Designing a minibinder against a phage head-tail adapter protein

The surface that this binder covered on its target, a phage head-tail adapter protein, included a lysine-rich N-terminal segment, a patch of beta structure and a neighbouring loop. Its many lysines and arginines offered both charged tips for salt bridges and long hydrocarbon stems for nonpolar contact. All structures and outcomes here were computed predictions, not laboratory measurements.

Target sequence: MIKGKSIKKAKTGNGELKTAIKFFTSTTDDSLDGRDTKLDLVYKTRGEVYNPSSKDIEIANMRKVEAKMTLKIRDPLNQYHPSNSDFVEIIDSRIKGKLGIIDVRPDFNDRKFLIIVAGG

Starting binder, 88 residues: DDEYRVELYYNSSDGGPAYLTAYFIFEDGKLDEVDITTNTDDAFYAMANALAKQGIDFDYEMDDENDIYDLYVEIDGRQILITFFILN

The two are predicted to dock like this:
């Protein structure tokens, strides 16, 4: 039996501050009671969270949405293929709600990572 | 900074099907992190119990709200983070 411990939020060091991120796909509920979009949790990981770049903001503006955060995650490979129709939840006390994925691209400086622009 | 992926399929302690995908993440040729995606918490408890039984120092955190469990394992003076992302 394992005794519980208080949750630690971070440790110091290079690349050791990582934020938990949940990914959701949308489906349309066809029932009379549920005509709203339904979100299904399909993937979880940790990643780095940044302010959007000027390029990220420009991409979001062309799609008439606001870029709120840019995420860097390890490439999920076969586990999950992020798309522009998906949503994210950043597990951080200062970031509330689910954000739409605006753009997904590889990190061309390090192809093991994906860059995800999120907002709404 | 190389990664290796392992997938396992097995029967859970409750007899239902279980899966586990593990990413082994290396820094400077040494294991640094393991990211585990699984559909049950069986692997977390099994690993923690095995560590305790072998007398290996570790700490753990359980985020039951988000179903993300961590083991902080010390091997050869280095800390390895093992994270279990539980998707039911």
């Amino acid at each position: 039996m394992i005794k519980g411990k208080s949750i630690k939020k971070a440790k110091t060091g290079n690349g050791e501050l990582k934020t938990a991120i949940k990914f959701f796909t949308s489906t349309t509920d066809d029932s009379l009671d549920g005509r709203d979009t339904k979100l299904d949790l399909v993937y979880k990981t940790r990643g780095e969270v940044y302010n959007p770049s000027s390029k990220d903001i420009e991409i979001a503006n062309m799609r008439k949405v606001e870029a709120k955060m840019t995420l860097k995650i390890r490439d999920p490979l076969n586990q999950y293929h992020p798309s522009n129709s998906d949503f994210v939840e950043i597990i951080d006390s200062r970031i509330k709600g689910k954000l739409g994925i605006i753009d997904v691209r590889p990190d061309f400086n390090d192809r093991k990572f994906l860059i995800i622009v999120a907002g709404g | 900074d190389d990664e290796y992926r392992v997938e396992l399929y097995y029967n859970s302690s409750d007899g239902g099907p279980a899966y586990l995908t593990a990413y082994f993440i290396f820094e400077d040729g040494k294991l640094d992190e393991v990211d585990i995606t699984t559909n049950t918490d069986d692997a977390f408890y099994a690993m923690a119990n095995a560590l305790a039984k072998q007398g290996i120092d570790f700490d753990y955190e359980m985020d039951d709200e988000n179903d993300i469990y961590d083991l902080y394992v010390e091997i050869d003076g280095r800390q390895i983070l093992i994270t279990f992302f539980i998707l039911n």

At the start, the binder's F44, Y45 and A48, on helix 1, gathered around target I2. Binder strands 5 and 6 made backbone hydrogen bonds to target K44, while binder D70, T83 and F85 converged on target R46. Strands 1 to 3 reached target R74 and Q79. Each round mutated the best design so far, called the parent sequence.

Round 1 made R5M in strand 1, and the result was a better predicted binder. The arginine had only grazed target N78, whereas methionine lay against target Q79. Removing a positive charge near so basic a target may also have helped. M5 entered the parent sequence.

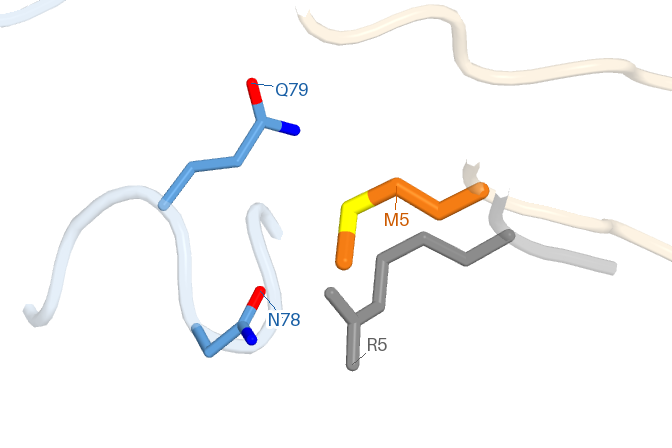
R5M beside target N78 and Q79, with the old side chain in gray, the new one in orange and target residues in blue. In every panel, a dashed line is a polar contact in that particular model; only those that persist from model to model count as bonds in the text.

Round 2 combined F58Y and E61L in strand 4, and the modelled interface improved. Neither position had held a steady contact in the parent sequence. Y58 now hydrogen bonded to the backbone of target K3 and G4 and paired its own backbone with target K5, while L61 rested against target I7, K8 and A10. Together they appeared to secure the target's N-terminal segment along the strand, and both were kept.

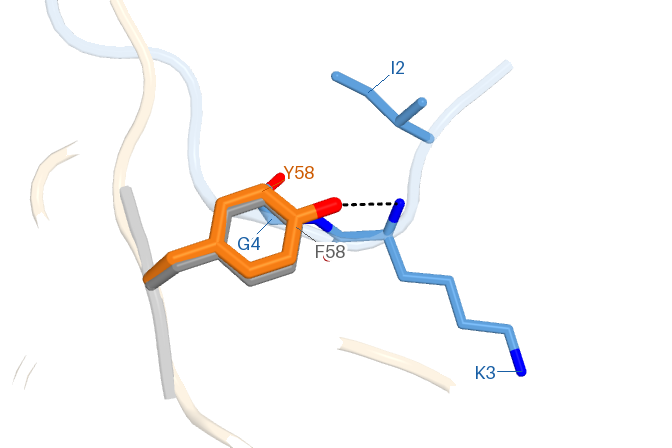
F58Y near target I2, K3 and G4, with the old binder laid onto the new pose.

Round 3 introduced E33L, Y60S, L61A and F85H. This design was far less likely to bind, by the model, and was discarded. It had no reliable placement on the target, so only the old contacts could be read. E33 had formed a salt bridge with target K18, Y60 and L61 had lined the N-terminal segment, and F85 had covered target K44 to R46. Disturbing several patches at once was probably too much, but no single mutation could be blamed.

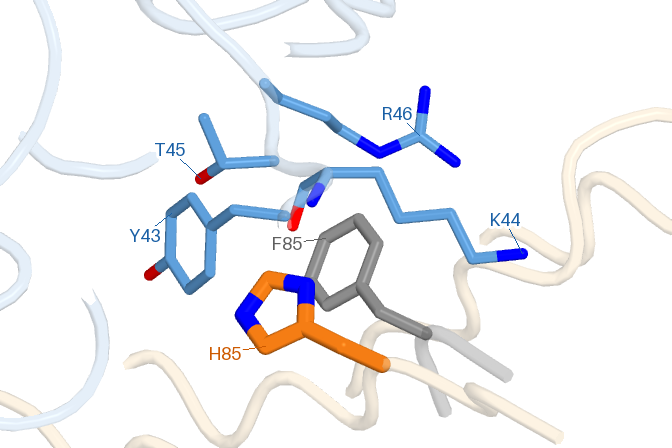
F85H with target Y43, K44, T45 and R46.

Round 4 paired D59E in strand 4 with Y72F in strand 5, and predicted binding was stronger. Position 59 gave up a salt bridge to target K11 but stayed against target I7. Without its hydroxyl, position 72 lost a hydrogen bond to the K11 backbone and sat among target I7, A10 and L17, and binder L81 also reached L17. Nonpolar contact may have outweighed the lost polar bonds. Both mutations were carried forward.

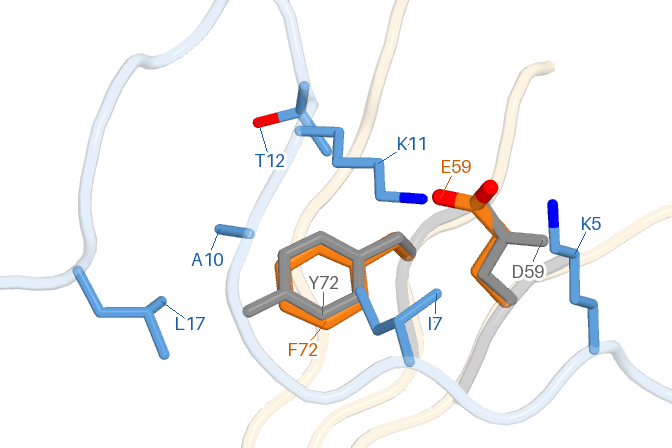
Y72F and D59E among target K5, I7, A10, K11, T12 and L17.

Round 5 made Y45N, A52T, E59D and Q79E in the binder, with a neutral predicted effect. N45 lost most of the tyrosine's contact with target I2, but T52 gained a hydrogen bond to the backbone of target K3, and D59 added contact with target K5. Binder position 79 remained peripheral. Gains and losses may have cancelled, and the parent sequence stood.

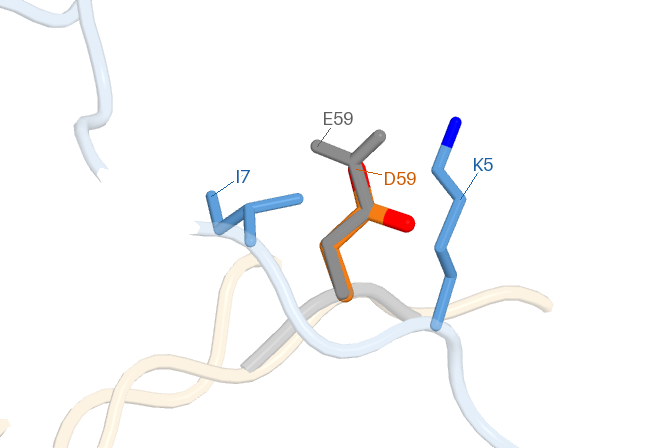
E59D beside target K5 and I7.

Round 6 tried Y23R, N66S, F85R and L87Y, which gave a poorer predicted binder and were dropped. R23 preserved the tyrosine's contacts, but the shorter S66, in a loop, lost target K22 and I91. On strand 6, R85 left target T45 and R46, and Y87 left target V42, although each found a new hydrogen bond. Replacing an aromatic ring with a positive charge beside R46 was one plausible cost.

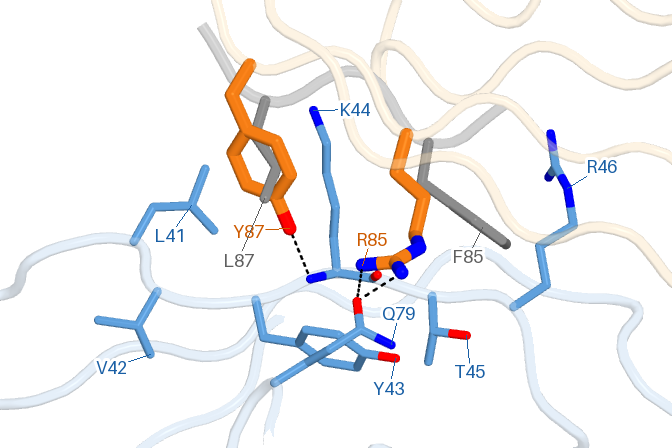
L87Y and F85R with target L41 through R46 and Q79.

Round 7 made D67E in strand 5, and predicted binding was essentially unchanged. Both residues hydrogen bonded to target K44 through their backbone, an interaction that a longer side chain would not be expected to alter. D67 stayed.

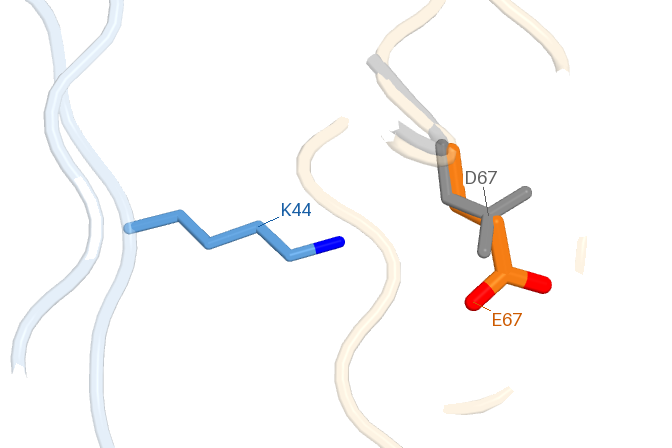
D67E next to target K44.

Round 8 tested the reversion Y58F, and the design was about as likely to bind, by the model. Phenylalanine lost the hydrogen bonds to target K3 and G4 and merely brushed target K5. Those bonds therefore seemed dispensable here, which suggested that E61L may have mattered more in round 2. The parent sequence retained Y58.

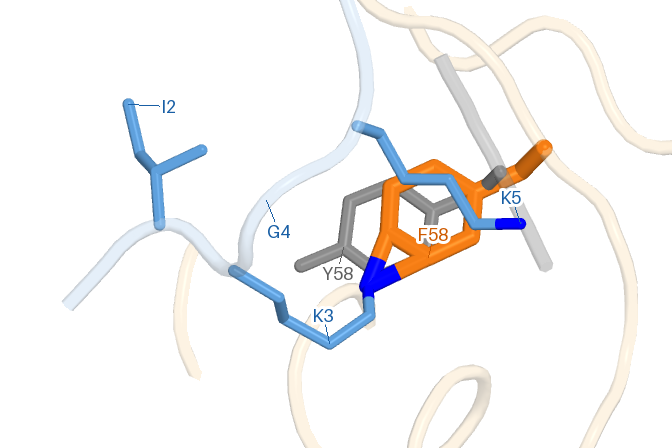
Y58F alongside target I2, K3, G4 and K5.

Round 9 brought in L8A, Y23R, N49Y and A52D, and the predicted effect was positive. On helix 1, Y49 joined the cluster around target I2, and D52 hydrogen bonded to the backbone of target K3. On strand 2, R23 added contact with target R74, while position 8 had no steady contact before or after. A fuller hold on the N-terminus was a reasonable explanation, though no mutation was isolated. All four were kept, including Y23R, which had belonged to a losing combination in round 6.

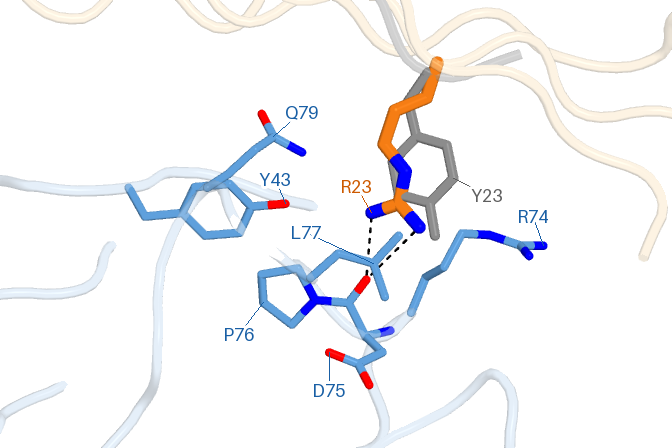
Y23R with target Y43, R74, D75, P76, L77 and Q79.

Round 10 made F72V, and the modelled interface held about level. The ring had touched target I7, A10 and L17, whereas valine scarcely reached target A10 and K11. New contacts from binder L81 to target T12 and from binder L87 to target V42 may have compensated. F72 remained, although its ring did not appear essential.

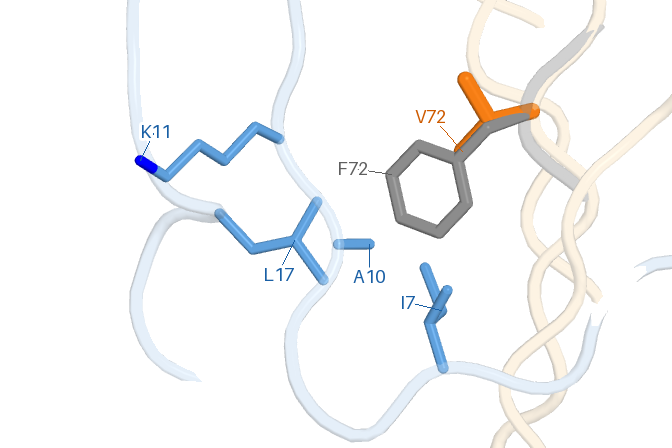
F72V near target I7, A10, K11 and L17.

Round 11 combined D52Y and D70M, and predicted binding was far weaker. Y52 lost the aspartate's hold on target K3, and binder A48 and Y49 came away from target I2. Uncharged M70 could not replace the salt bridge to target R46. Each mutation removed an acid facing a basic residue, so either could have driven the loss. Neither was kept.

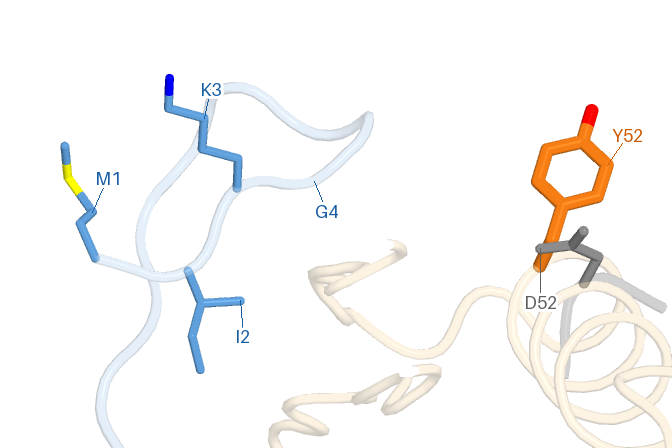
D52Y beside target M1, I2, K3 and G4.

Round 12 made I68E in strand 5, and the modelled interface deteriorated. Isoleucine had leaned on target K44, whereas glutamate formed a salt bridge with target R46, and binder N66 lost contact with target I91. Because R46 already had binder D70 as a partner, another acid probably added too little to repay the lost nonpolar contact. I68 was retained.

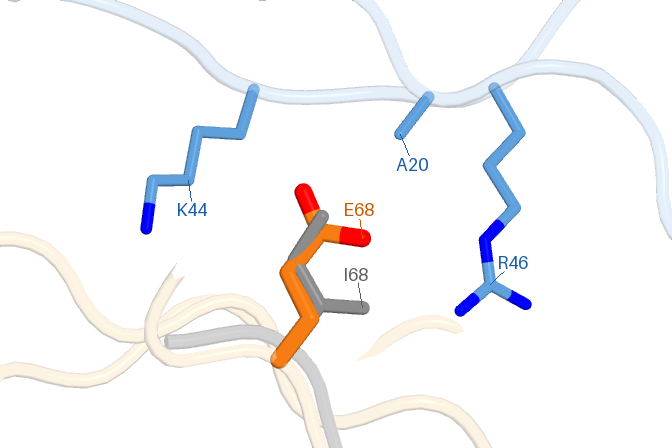
I68E with target A20, K44 and R46.

Round 13 introduced D2W, E59W, Q79L and L87D into the binder, with a large negative predicted effect. The binder shifted, bringing W59 to target K44 and L79 to target T45 and R46, while W2 and D87 found no steady partner. L87 had nestled against target L41, Y43 and K44, a largely nonpolar site that probably suited aspartate poorly, though the rearrangement obscured individual effects. The parent sequence was unchanged.

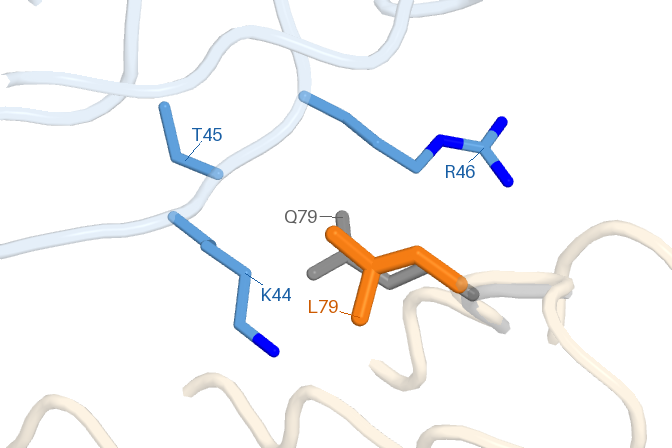
Binder Q79L near target K44, T45 and R46, with the old binder laid onto the new pose.

Round 14 paired Y58F with F85I and produced a poorer predicted binder, which was set aside. F58 lost the hydrogen bonds to target K3 and G4. I85 touched target K44 but no longer T45 or R46, and binder T83 lost its hydrogen bond to R46. Since Y58F alone had been neutral in an earlier parent sequence, F85I was the likelier cause, perhaps because a branched side chain could not span the strand as a flat ring did.

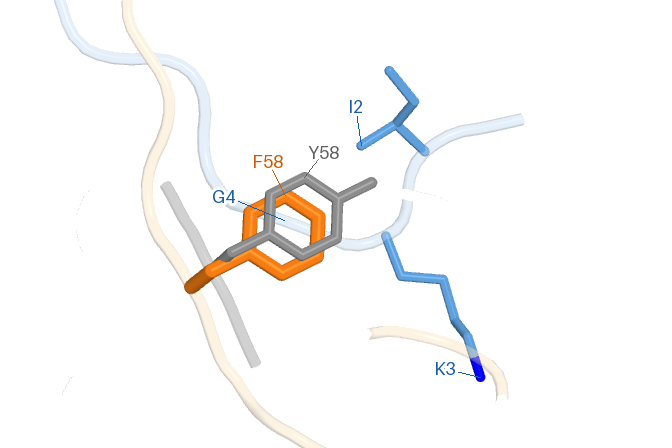
Y58F with target I2, K3 and G4.

Round 15 made Y49H, which left predicted binding about the same. Histidine only skimmed target M1 and I2, and binder Y45 also lost contact with I2. The contacts did not explain why this cost so little. Y49 stayed in the parent sequence.

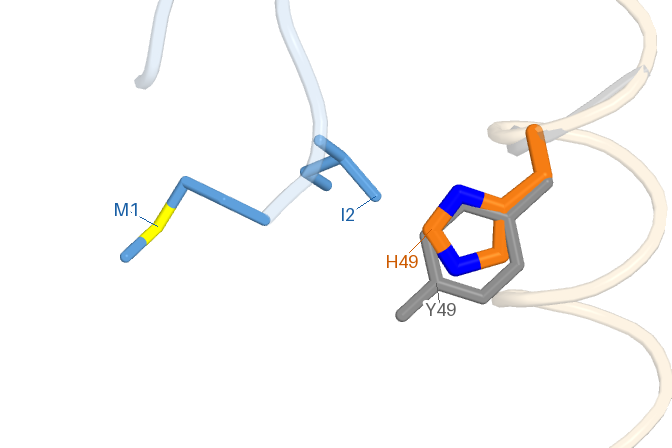
Y49H beside target M1 and I2.

Round 16 tried F44Q and D70E, and the design was far less likely to bind, by the model. Q44 lost target I2, E70 hardly reached target R46, and the binder moved so that its E33 and D35 paired with R46 instead. Preserving the charge at position 70 had not preserved its salt bridge, although the loss of F44 could also have caused the shift. Both mutations were rejected.

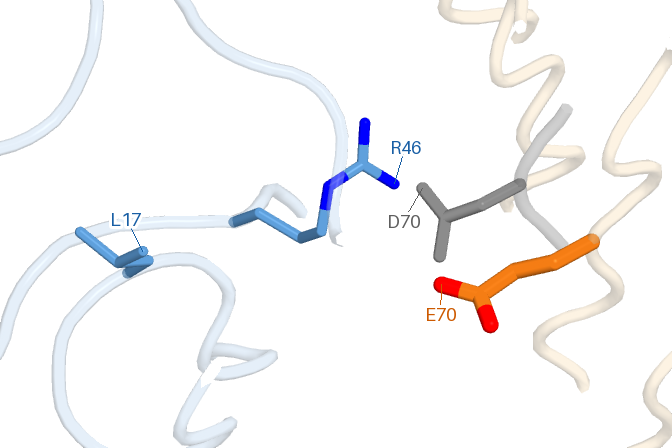
D70E near target L17 and R46.

The best design overall came from round 9 and was a far better predicted binder than the start, with a confidently modelled interface. It carried R5M, L8A, Y23R, N49Y, A52D, F58Y, D59E, E61L and Y72F.

Final binder: DDEYMVEAYYNSSDGGPAYLTARFIFEDGKLDEVDITTNTDDAFYAMAYALDKQGIDYEYLMDDENDIYDLFVEIDGRQILITFFILN

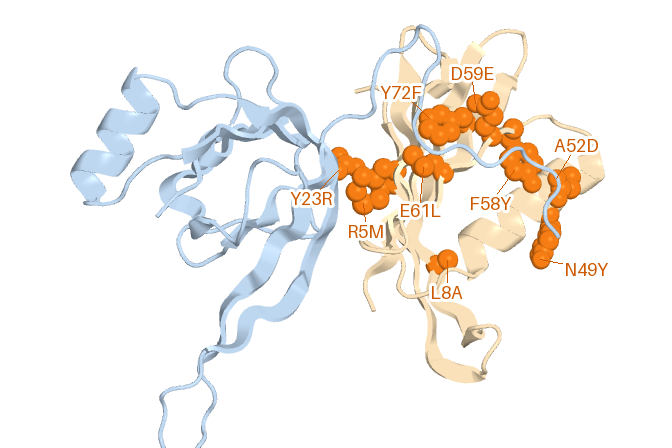
The whole final complex, with the target in pale blue, the binder in pale orange and side chains that differ from the start as orange spheres.

The predictions favored a binder that held both the target's N-terminal segment and its strand from L41 to R46. For the segment, that meant nonpolar or aromatic helix residues such as F44 around target I2, a small side chain such as D52 at target K3, and Y60 and L61 running alongside, with backbone pairing. For the strand, it meant an aromatic ring at binder position 85, aliphatic side chains at 68 and 87, and aspartate at 70 facing target R46. Methionine at position 5 was favored over arginine beside the target's loop. Apart from those at 5 and 68, these preferences were inferred from contacts and combined mutations.

Binder positions 49, 58, 67 and 72 each tolerated the single substitution tried. The predictions disfavored combinations that removed D70 or F85, and generally disfavored charges in place of the nonpolar residues along the target strand. Even on this basic target, a new salt bridge did not ensure stronger predicted binding.